The target was a bacterial GH32 C-terminal domain-containing protein, and the binder was a 94-residue minibinder.

Target sequence: GHHIQIDGDQRYRLGNDTDYLEFGYDSKAQQVYIDRSHLVQKILGEEEQDTSRRYVDIEAKELEVVLDKNSIEIFVNQGEASLTATYYLTVPAGLSRID

Starting binder sequence: ELEIKFDANGNGTLTDKKDPSKPLKIAGQDIPPNEKLESFTRTLKPDKDGVLRTKVKTKSPKREYILRIAVRKTPDGKYRIISQKLTPVPPPPQ

The predicted pose of the binder on its target:
Amino acid sequence: GHHIQIDGDQRYRLGNDTDYLEFGYDSKAQQVYIDRSHLVQKILGEEEQDTSRRYVDIEAKELEVVLDKNSIEIFVNQGEASLTATYYLTVPAGLSRID
Amino acid sequence: ELEIKFDANGNGTLTDKKDPSKPLKIAGQDIPPNEKLESFTRTLKPDKDGVLRTKVKTKSPKREYILRIAVRKTPDGKYRIISQKLTPVPPPPQ
């Protein structure tokens, strides 16, 4: 998995500018999150967008991100919290940091 | 010795009853978004491999899954989440 040391806000995207899953850490809110709202392909064909941002309230010092073909897992602070989500991308899953 | 709680959205905690001040937090499960978990609270002991195993159910459609959460214990006695997995319950054997 990918190991990320937290130093303030961090935002990452899988995909491209118009079809992506975002995840990271919001230091003001002290939340680690996964945001699926920008994915073109919605889970299970629901027209209802998954507008819920999955998050945990935690002061994050490090993340371990485990990517599988259609799933992401984030382990916070060596397992003090975990986040899990399924996603589908129709584009290559390029991982990029955007801040 | 761990109390597992999950709500209908798959958000949960694992609490060590001997040290309840620092529950572990879990956000999300790999469940289709139109299926809601039946919320639950259960007390489980990790097996010899550190795995908590319990059956979870959804509504509309009604489905059953086995939730497995692997934990480790740090040298200072705290639990940490190593992995989690949700798999559908297979049909009965035979």
């Amino acid at each position: 998995g990918h190991h990320i040391q937290i130093d303030g806000d961090q935002r990452y995207r899988l995909g491209n500018d118009t079809d992506y899953l975002e995840f990271g850490y919001d230091s003001k809110a002290q939340q680690v999150y996964i945001d699926r709202s920008h994915l073109v392909q919605k889970i299970l064909g629901e027209e209802e967008q998954d507008t819920s941002r999955r998050y945990v309230d935690i002061e994050a010092k490090e993340l371990e991100v485990v990517l599988d073909k259609n799933s992401i897992e984030i382990f916070v602070n060596q397992g003090e919290a975990s986040l899990t989500a399924t996603y589908y991308l129709t584009v290559p899953a390029g991982l990029s940091r955007i801040d | 010795e761990l109390e597992i709680k999950f709500d209908a959205n798959g958000n949960g905690t694992l609490t060590d009853k001997k040290d309840p001040s620092k529950p572990l937090k879990i956000a999300g499960q790999d469940i289709p978004p139109n299926e809601k978990l039946e919320s639950f609270t259960r007390t489980l002991k990790p097996d010899k491999d550190g795995v908590l195993r319990t059956k979870v159910k959804t509504k509309s459609p009604k489905r059953e899954y086995i939730l497995r959460i692997a934990v480790r214990k740090t040298p200072d006695g705290k639990y940490r989440i190593i992995s989690q997995k949700l798999t559908p319950v297979p049909p009965p054997p035979q």

All structures and binding outcomes described here were predicted by computation, and none was measured in an assay.

## Design 1: L24→F and I82→W

Both mutations introduced aromatic rings. The binder's L24 had packed against target E80, while its I82 had only grazed target F75. With these changes, predicted affinity fell sharply. No reliable binding pose emerged, perhaps because one or both rings were too bulky, and the starting sequence was retained.

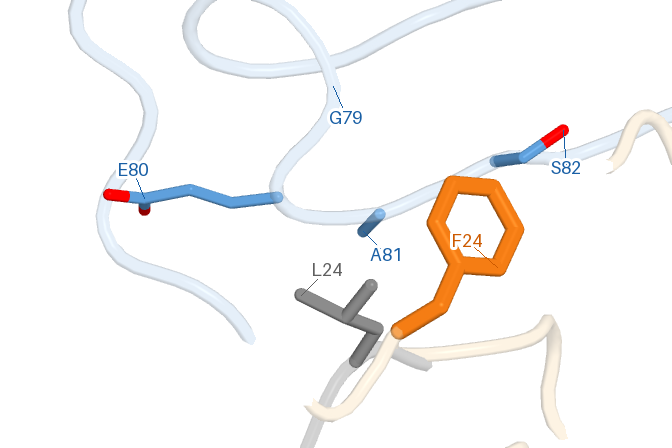
L24→F beside target G79, E80, A81 and S82, with the old side chain in gray, the new one in orange and target residues in blue. These views use one predicted model apiece and draw its polar contacts as dashes; the discussion ignores those that don't recur across predictions.

## Design 2: L24→P and A27→L

Binder L24 shared a strand with A27, which packed on target L83 and formed backbone hydrogen bonds with target S82 and T84. By the model's reckoning, this variant was a far weaker binder than the starting design. Its placement was uncertain. Proline lacks a backbone NH and may have distorted the strand, while leucine may have crowded it.

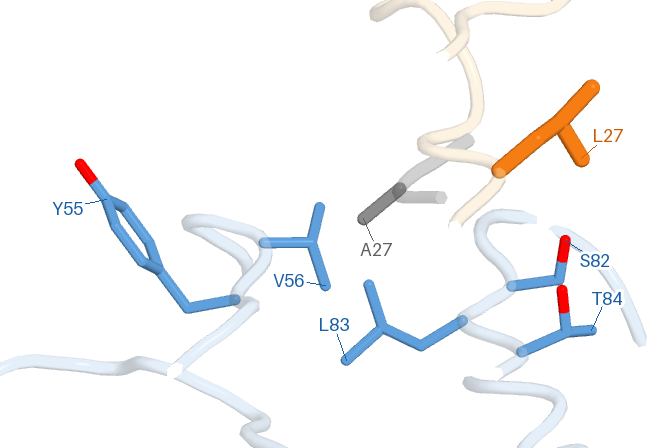
A27→L near target Y55, V56, S82, L83 and T84.

## Design 3: K25→E and I26→G

Binder K25 had paired its backbone with target E80 and S82 and hydrogen-bonded to the backbone of target D57. Its neighbour I26 only brushed target S82. If made, these mutations would probably compromise binding severely. The model found no convincing complex. Glutamate may have been repelled by the nearby acidic residues, and glycine may have loosened the strand.

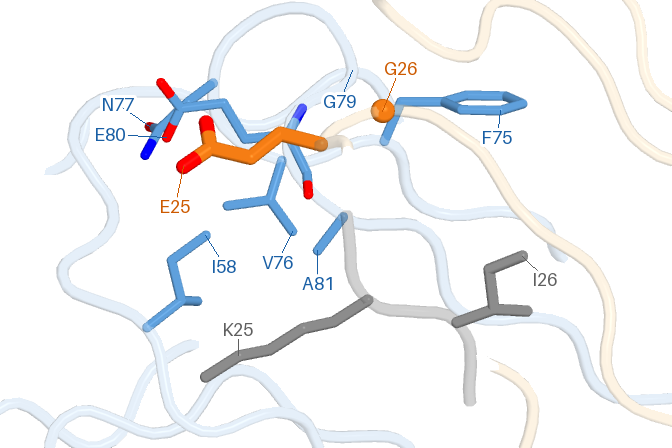
K25→E and I26→G laid onto the earlier design's pose, with target I58, F75, V76, N77, G79, E80 and A81.

## Design 4: R80→H and Q84→A

The binder's R80 had lain against target Q78, G79 and E80, forming a salt bridge with the last, and its Q84 had hydrogen-bonded to target T84. The mutated interface was likely much poorer than the original. No dependable pose remained. Histidine is shorter than arginine and mostly uncharged, and alanine has no polar side chain, so either loss could have contributed.

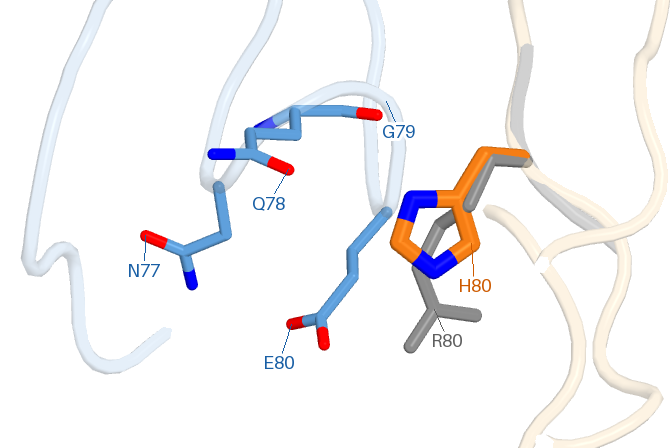
R80→H beside target N77, Q78, G79 and E80.

## Design 5: I82→R and S83→G

Binder I82 and S83, adjacent on a strand, had each made only marginal contact with target F75. When the mutations were introduced, the modelled complex was tighter, and this became the best design so far.

The new R82 still just reached target F75, and G83 grazed target E73 and F75, while binder I81 stopped packing on target F75 and G79. These contacts did not explain the gain, and neither mutation was tested alone. Both were carried forward.

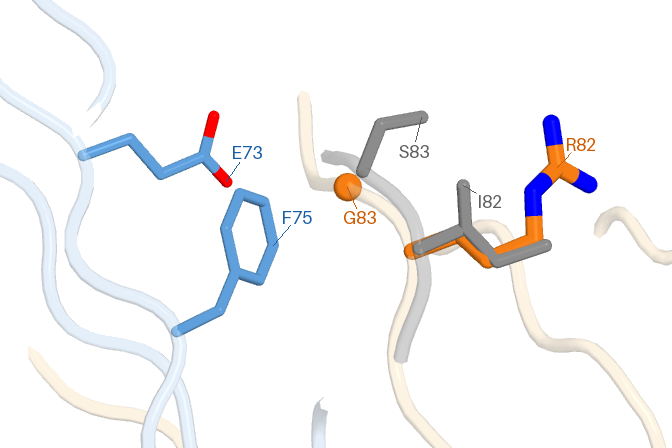
S83→G and I82→R with target E73 and F75.

## Design 6: A27→Y and Q84→Y

In the best design so far, binder A27 paired with the backbone of target S82 and T84, while binder Q84 packed on target T84 and made a backbone hydrogen bond to target E73. The two tyrosines amounted to a major downgrade in predicted binding. The binder could not be placed with confidence, possibly because large rings held the paired backbones apart.

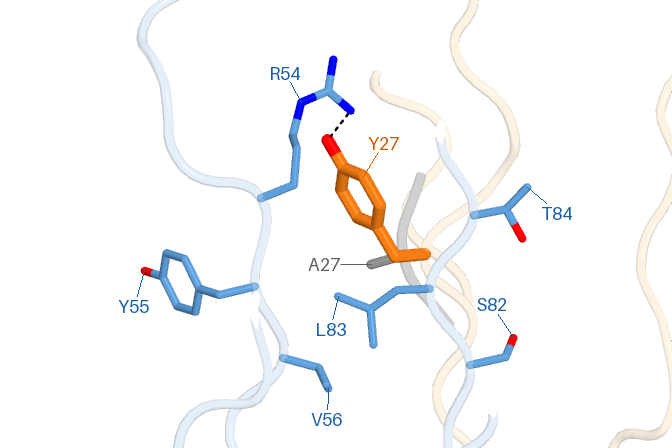
A27→Y among target R54, Y55, V56, S82, L83 and T84.

## Design 7: P33→E and Q84→S

P33, in a binder loop, had rested on target E46, and binder Q84 had contacted target E73 and T84. With these substitutions, predicted affinity was roughly preserved. E33 made no persistent contact and S84 only skimmed the same target residues, suggesting that neither original side chain was indispensable. The pair was not adopted.

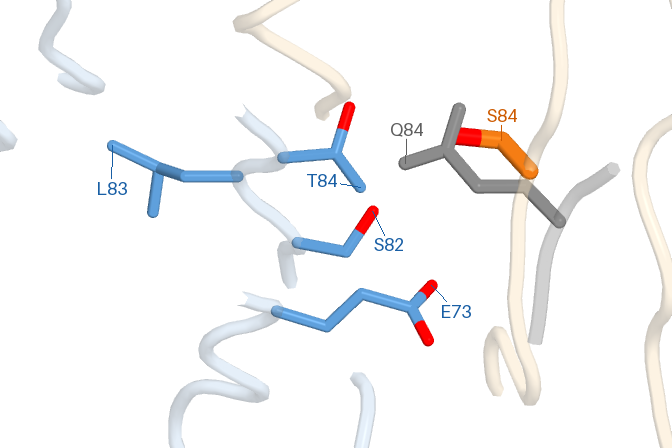
Q84→S near target E73, S82, L83 and T84.

## Design 8: L24→Y and Q84→R

These mutations replaced the binder's leucine against target E80 and its glutamine against target T84. The model judged the variant a much weaker binder than the best design so far, and offered no trustworthy pose. Both replacements were larger than the originals, so crowding was plausible, although it could not be assigned to either site.

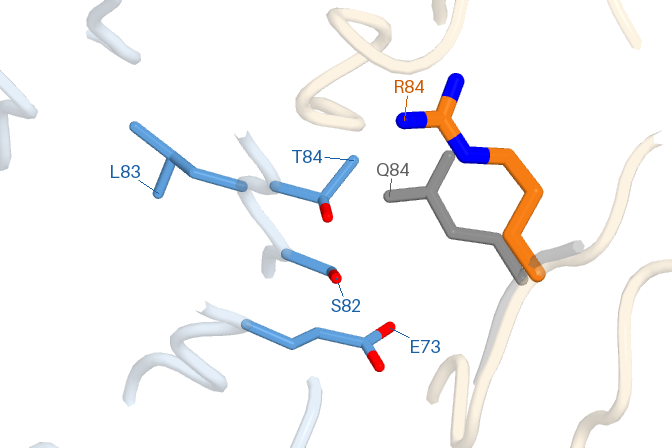
Q84→R laid onto the earlier design's pose, with target E73, S82, L83 and T84.

## Design 9: G28→Q and G83→T

Both binder glycines had touched the target only lightly, G28 from a loop near target R54 and T84, and G83 near target E73 and F75. Replacing them would probably leave binding about the same.

Q28 hydrogen-bonded to target T84, and T83 grazed target F75. Binder N9 and Q29 also gained backbone hydrogen bonds to target R54 and R36, respectively, with Q29 packing on R36 as well. The extra contacts brought no net predicted benefit, and the glycines were kept.

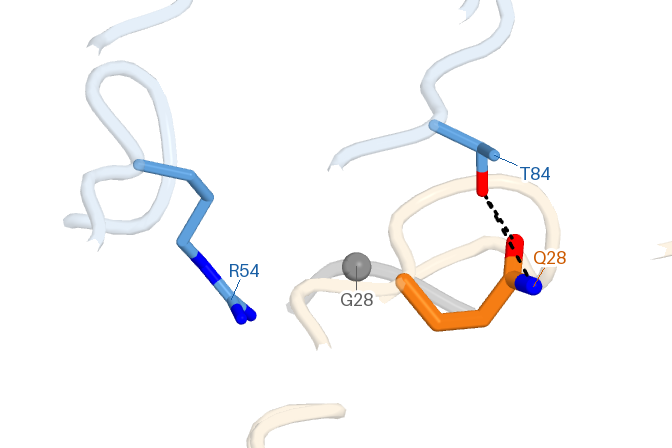
G28→Q with target R54 and T84.

## Design 10: K25→R and D30→E

Besides pairing backbones, binder K25 had packed on target V56 and hydrogen-bonded to the backbone of target D57. D30, in a binder loop, had hydrogen-bonded to target T86. Although both mutations conserved charge, the interface was likely worse than that of the best design so far.

R25 kept the backbone pairing but lost the V56 and D57 contacts. E30 formed a salt bridge with target R54, packed on target A85 and T86, and bonded to the T86 backbone. The losses at position 25 may have outweighed these gains.

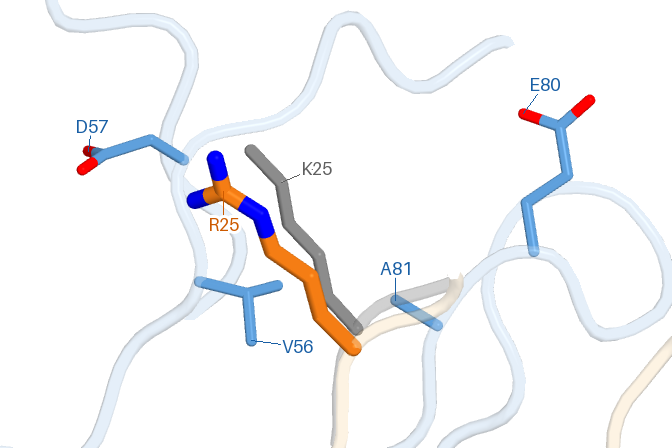
K25→R beside target V56, D57, E80 and A81.

## Design 11: G28→D and I81→Q

Binder G28 had sat lightly against target R54 and T84. Binder I81 had paired with the backbone of target G79 and packed on target A81 and S82. Once the mutations were introduced, the predicted complex was far weaker and had no well-defined pose. A polar amide may have suited that packing site poorly, though the added aspartate could also have been responsible.

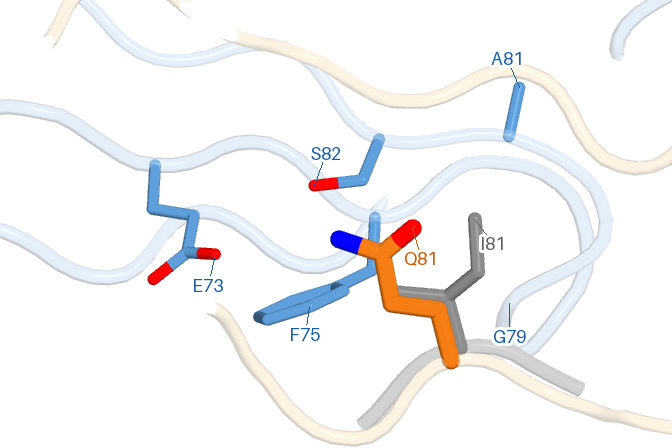
I81→Q laid onto the earlier design's pose, with target E73, F75, G79, A81 and S82.

## Design 12: L24→K and P33→Y

The binder's L24 and P33 had packed against target E80 and E46, respectively. This pair represented a steep downgrade in expected binding, and the model could not settle on a complex. Lysine might have complemented the charge of target E80, but any such benefit seemed insufficient to offset losing the leucine or adding tyrosine to the loop.

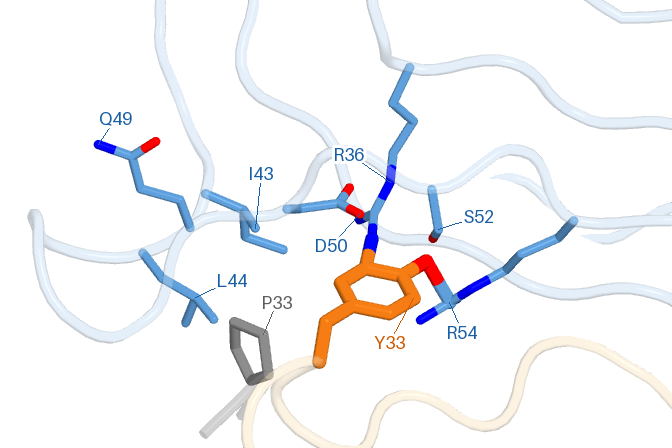
P33→Y among target R36, I43, L44, Q49, D50, S52 and R54.

## Design 13: A27→S and D30→F

Binder A27 had paired with target S82 and T84, and binder D30 had hydrogen-bonded to target T86. With these changes, predicted affinity declined.

S27 preserved the backbone pairing, but F30 had no lasting contact. New hydrogen bonds from binder N9 and N11 to target R54, and from binder Q29 to target R36, did not compensate. Loss of the T86 bond was a plausible cause, although an effect of the serine could not be excluded.

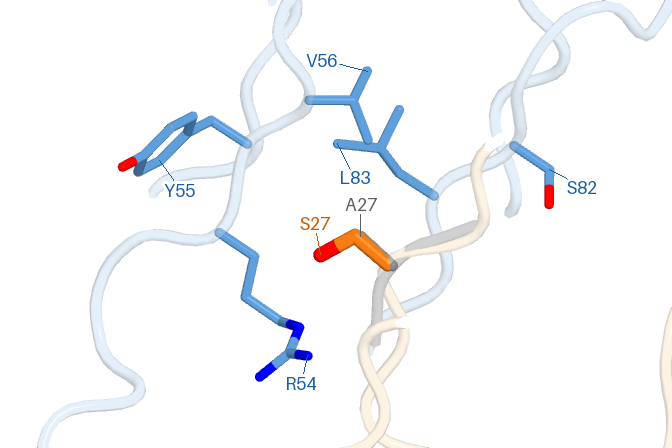
A27→S near target R54, Y55, V56, S82 and L83.

## Design 14: K25→E and D30→L

These mutations reversed the charge of binder K25, which contacted target V56, D57, E80 and S82, and removed the binder carboxylate at target T86. According to the model, the variant bound far more weakly than the best design so far. As in design 3, no credible pose was found, consistent with repulsion of E25, although L30 also lacked the polar group needed for the T86 bond.

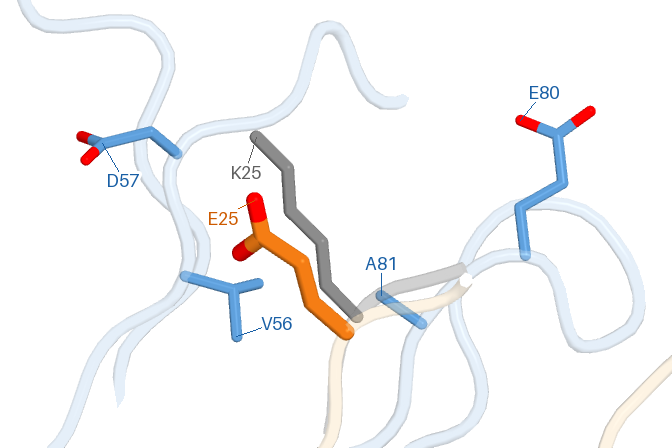
K25→E with target V56, D57, E80 and A81.

## Design 15: L24→Y and R80→N

Binder L24 and R80 had both packed on target E80, with the arginine also forming a salt bridge to it and touching target Q78 and G79. Making both mutations would probably impair binding greatly. The pose was unresolved. Short, neutral asparagine could not supply a salt bridge, and the tyrosine may have further disturbed the same site.

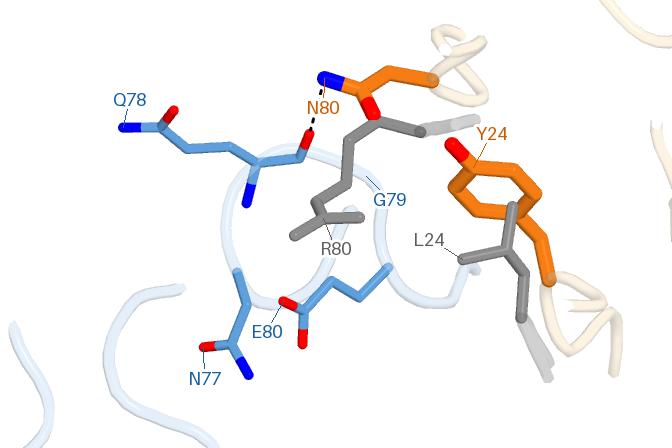
R80→N and L24→Y with target N77, Q78, G79 and E80.

## Design 16: L24→N and R72→Q

Binder L24 had rested on target E80, while R72, on another binder strand, had hydrogen-bonded to the backbone of target Q78. The resulting interface was likely far inferior to that of the best design so far.

N24 still packed on target E80, but Q72 made no steady contact, and binder I81 lost its packing on target A81. Glutamine may have been too short to reach Q78, and asparagine may have been a poor substitute for leucine's nonpolar surface.

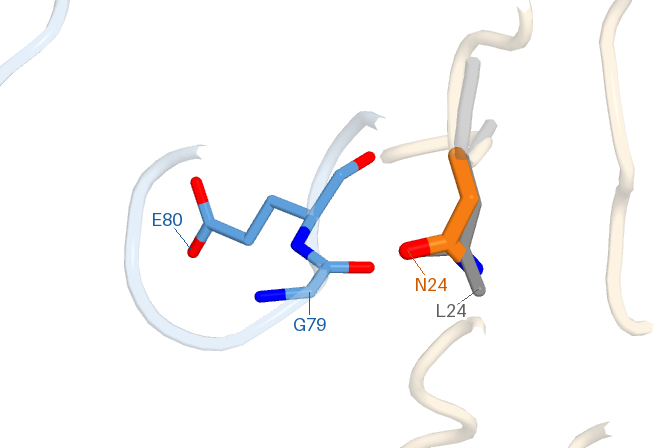
L24→N beside target G79 and E80.

## Design 17: L24→V and Q84→V

Binder L24 and Q84 had packed on target E80 and T84, respectively. When both became valine, the modelled complex was much weaker.

V24 only grazed target G79, E80 and A81, and V84 kept the backbone bond to target E73 without packing on T84. Binder D30, P33 and I81 gained packing on target A85, L44 and F75, respectively, while I81 lost target A81. Since a small residue at 84 had been tolerated in design 7, shortening L24 was the likelier cause.

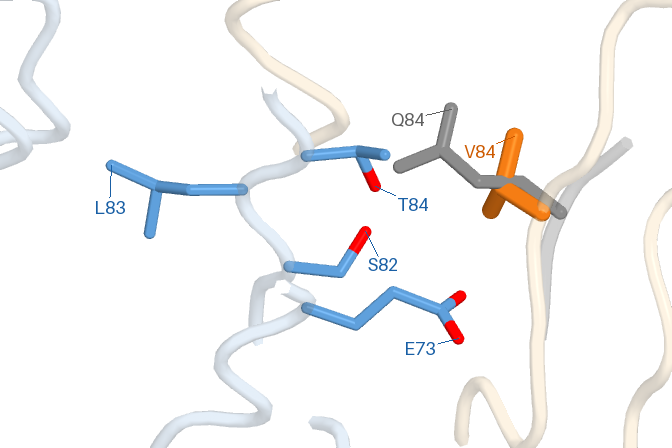
Q84→V near target E73, S82, L83 and T84.

## Design 18: I4→L and I81→L

I4, on the binder's first strand, had no regular contact with the target, whereas binder I81 paired with target G79 and packed on target A81 and S82. The two leucines were an upgrade in predicted binding, and both were carried forward as the best design so far.

L81 retained those contacts and added packing on target G79, suggesting that its different branching fitted this surface better. L4 remained out of contact, but could have contributed through the binder's fold.

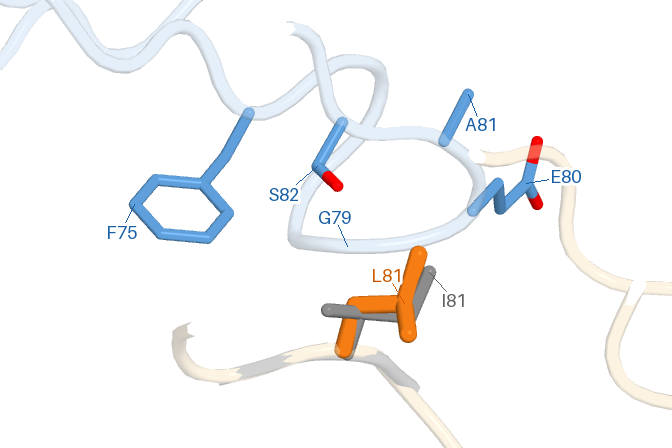
I81→L with target F75, G79, E80, A81 and S82.

## Design 19: I26→S and G83→L

Binder I26 had lightly touched target V56 and S82, and binder G83 had skimmed target E73 and F75. With these mutations, predicted affinity dropped steeply, and no secure pose was obtained. Serine may have deprived the strand of hydrophobic support, or leucine may have exceeded the space that threonine had fitted in design 9.

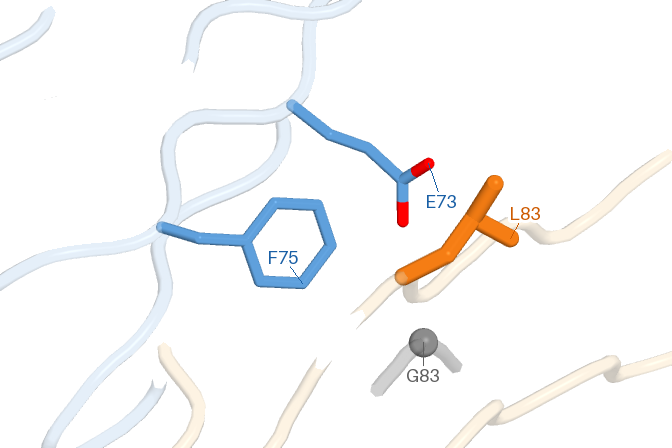
G83→L beside target E73 and F75.

## What the predictions favored

Design 18 was the best overall. It carried I4→L, I81→L, I82→R and S83→G, had a confidently modelled interface, and was predicted to bind far better than the starting design.

Final binder sequence: ELELKFDANGNGTLTDKKDPSKPLKIAGQDIPPNEKLESFTRTLKPDKDGVLRTKVKTKSPKREYILRIAVRKTPDGKYRLRGQKLTPVPPPPQ

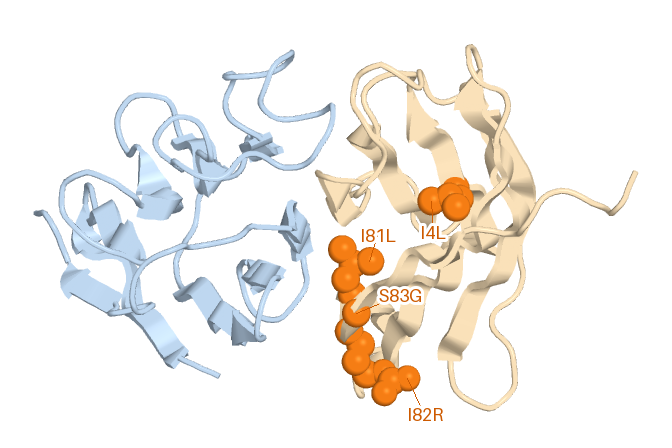
The whole final complex, with the target in pale blue, the binder in pale orange and side chains that differ from the start as orange spheres.

Because mutations always came in pairs, the preferences at individual positions remained inferences. The predictions favored backbone pairing along target residues 79 to 84, supplied by binder K25, A27 and L81. Around target E80 they favored leucine at binder position 24 and arginine at 80, with R72 reaching the backbone of target Q78. Lysine suited binder position 25, a small residue suited 27, and leucine at 81 fitted target G79, A81 and S82. Binder D30 provided a carboxylate for target R54 and T86. Binder positions 28, 33, 83 and 84 tolerated some substitutions, although the best design kept G28, P33, G83 and Q84.

The predictions disfavored every design that replaced binder L24, K25, I26, A27, D30, R72 or R80. In particular, they argued against negative charge at 25, a polar side chain at 81, and bulky additions along the strands that met the target.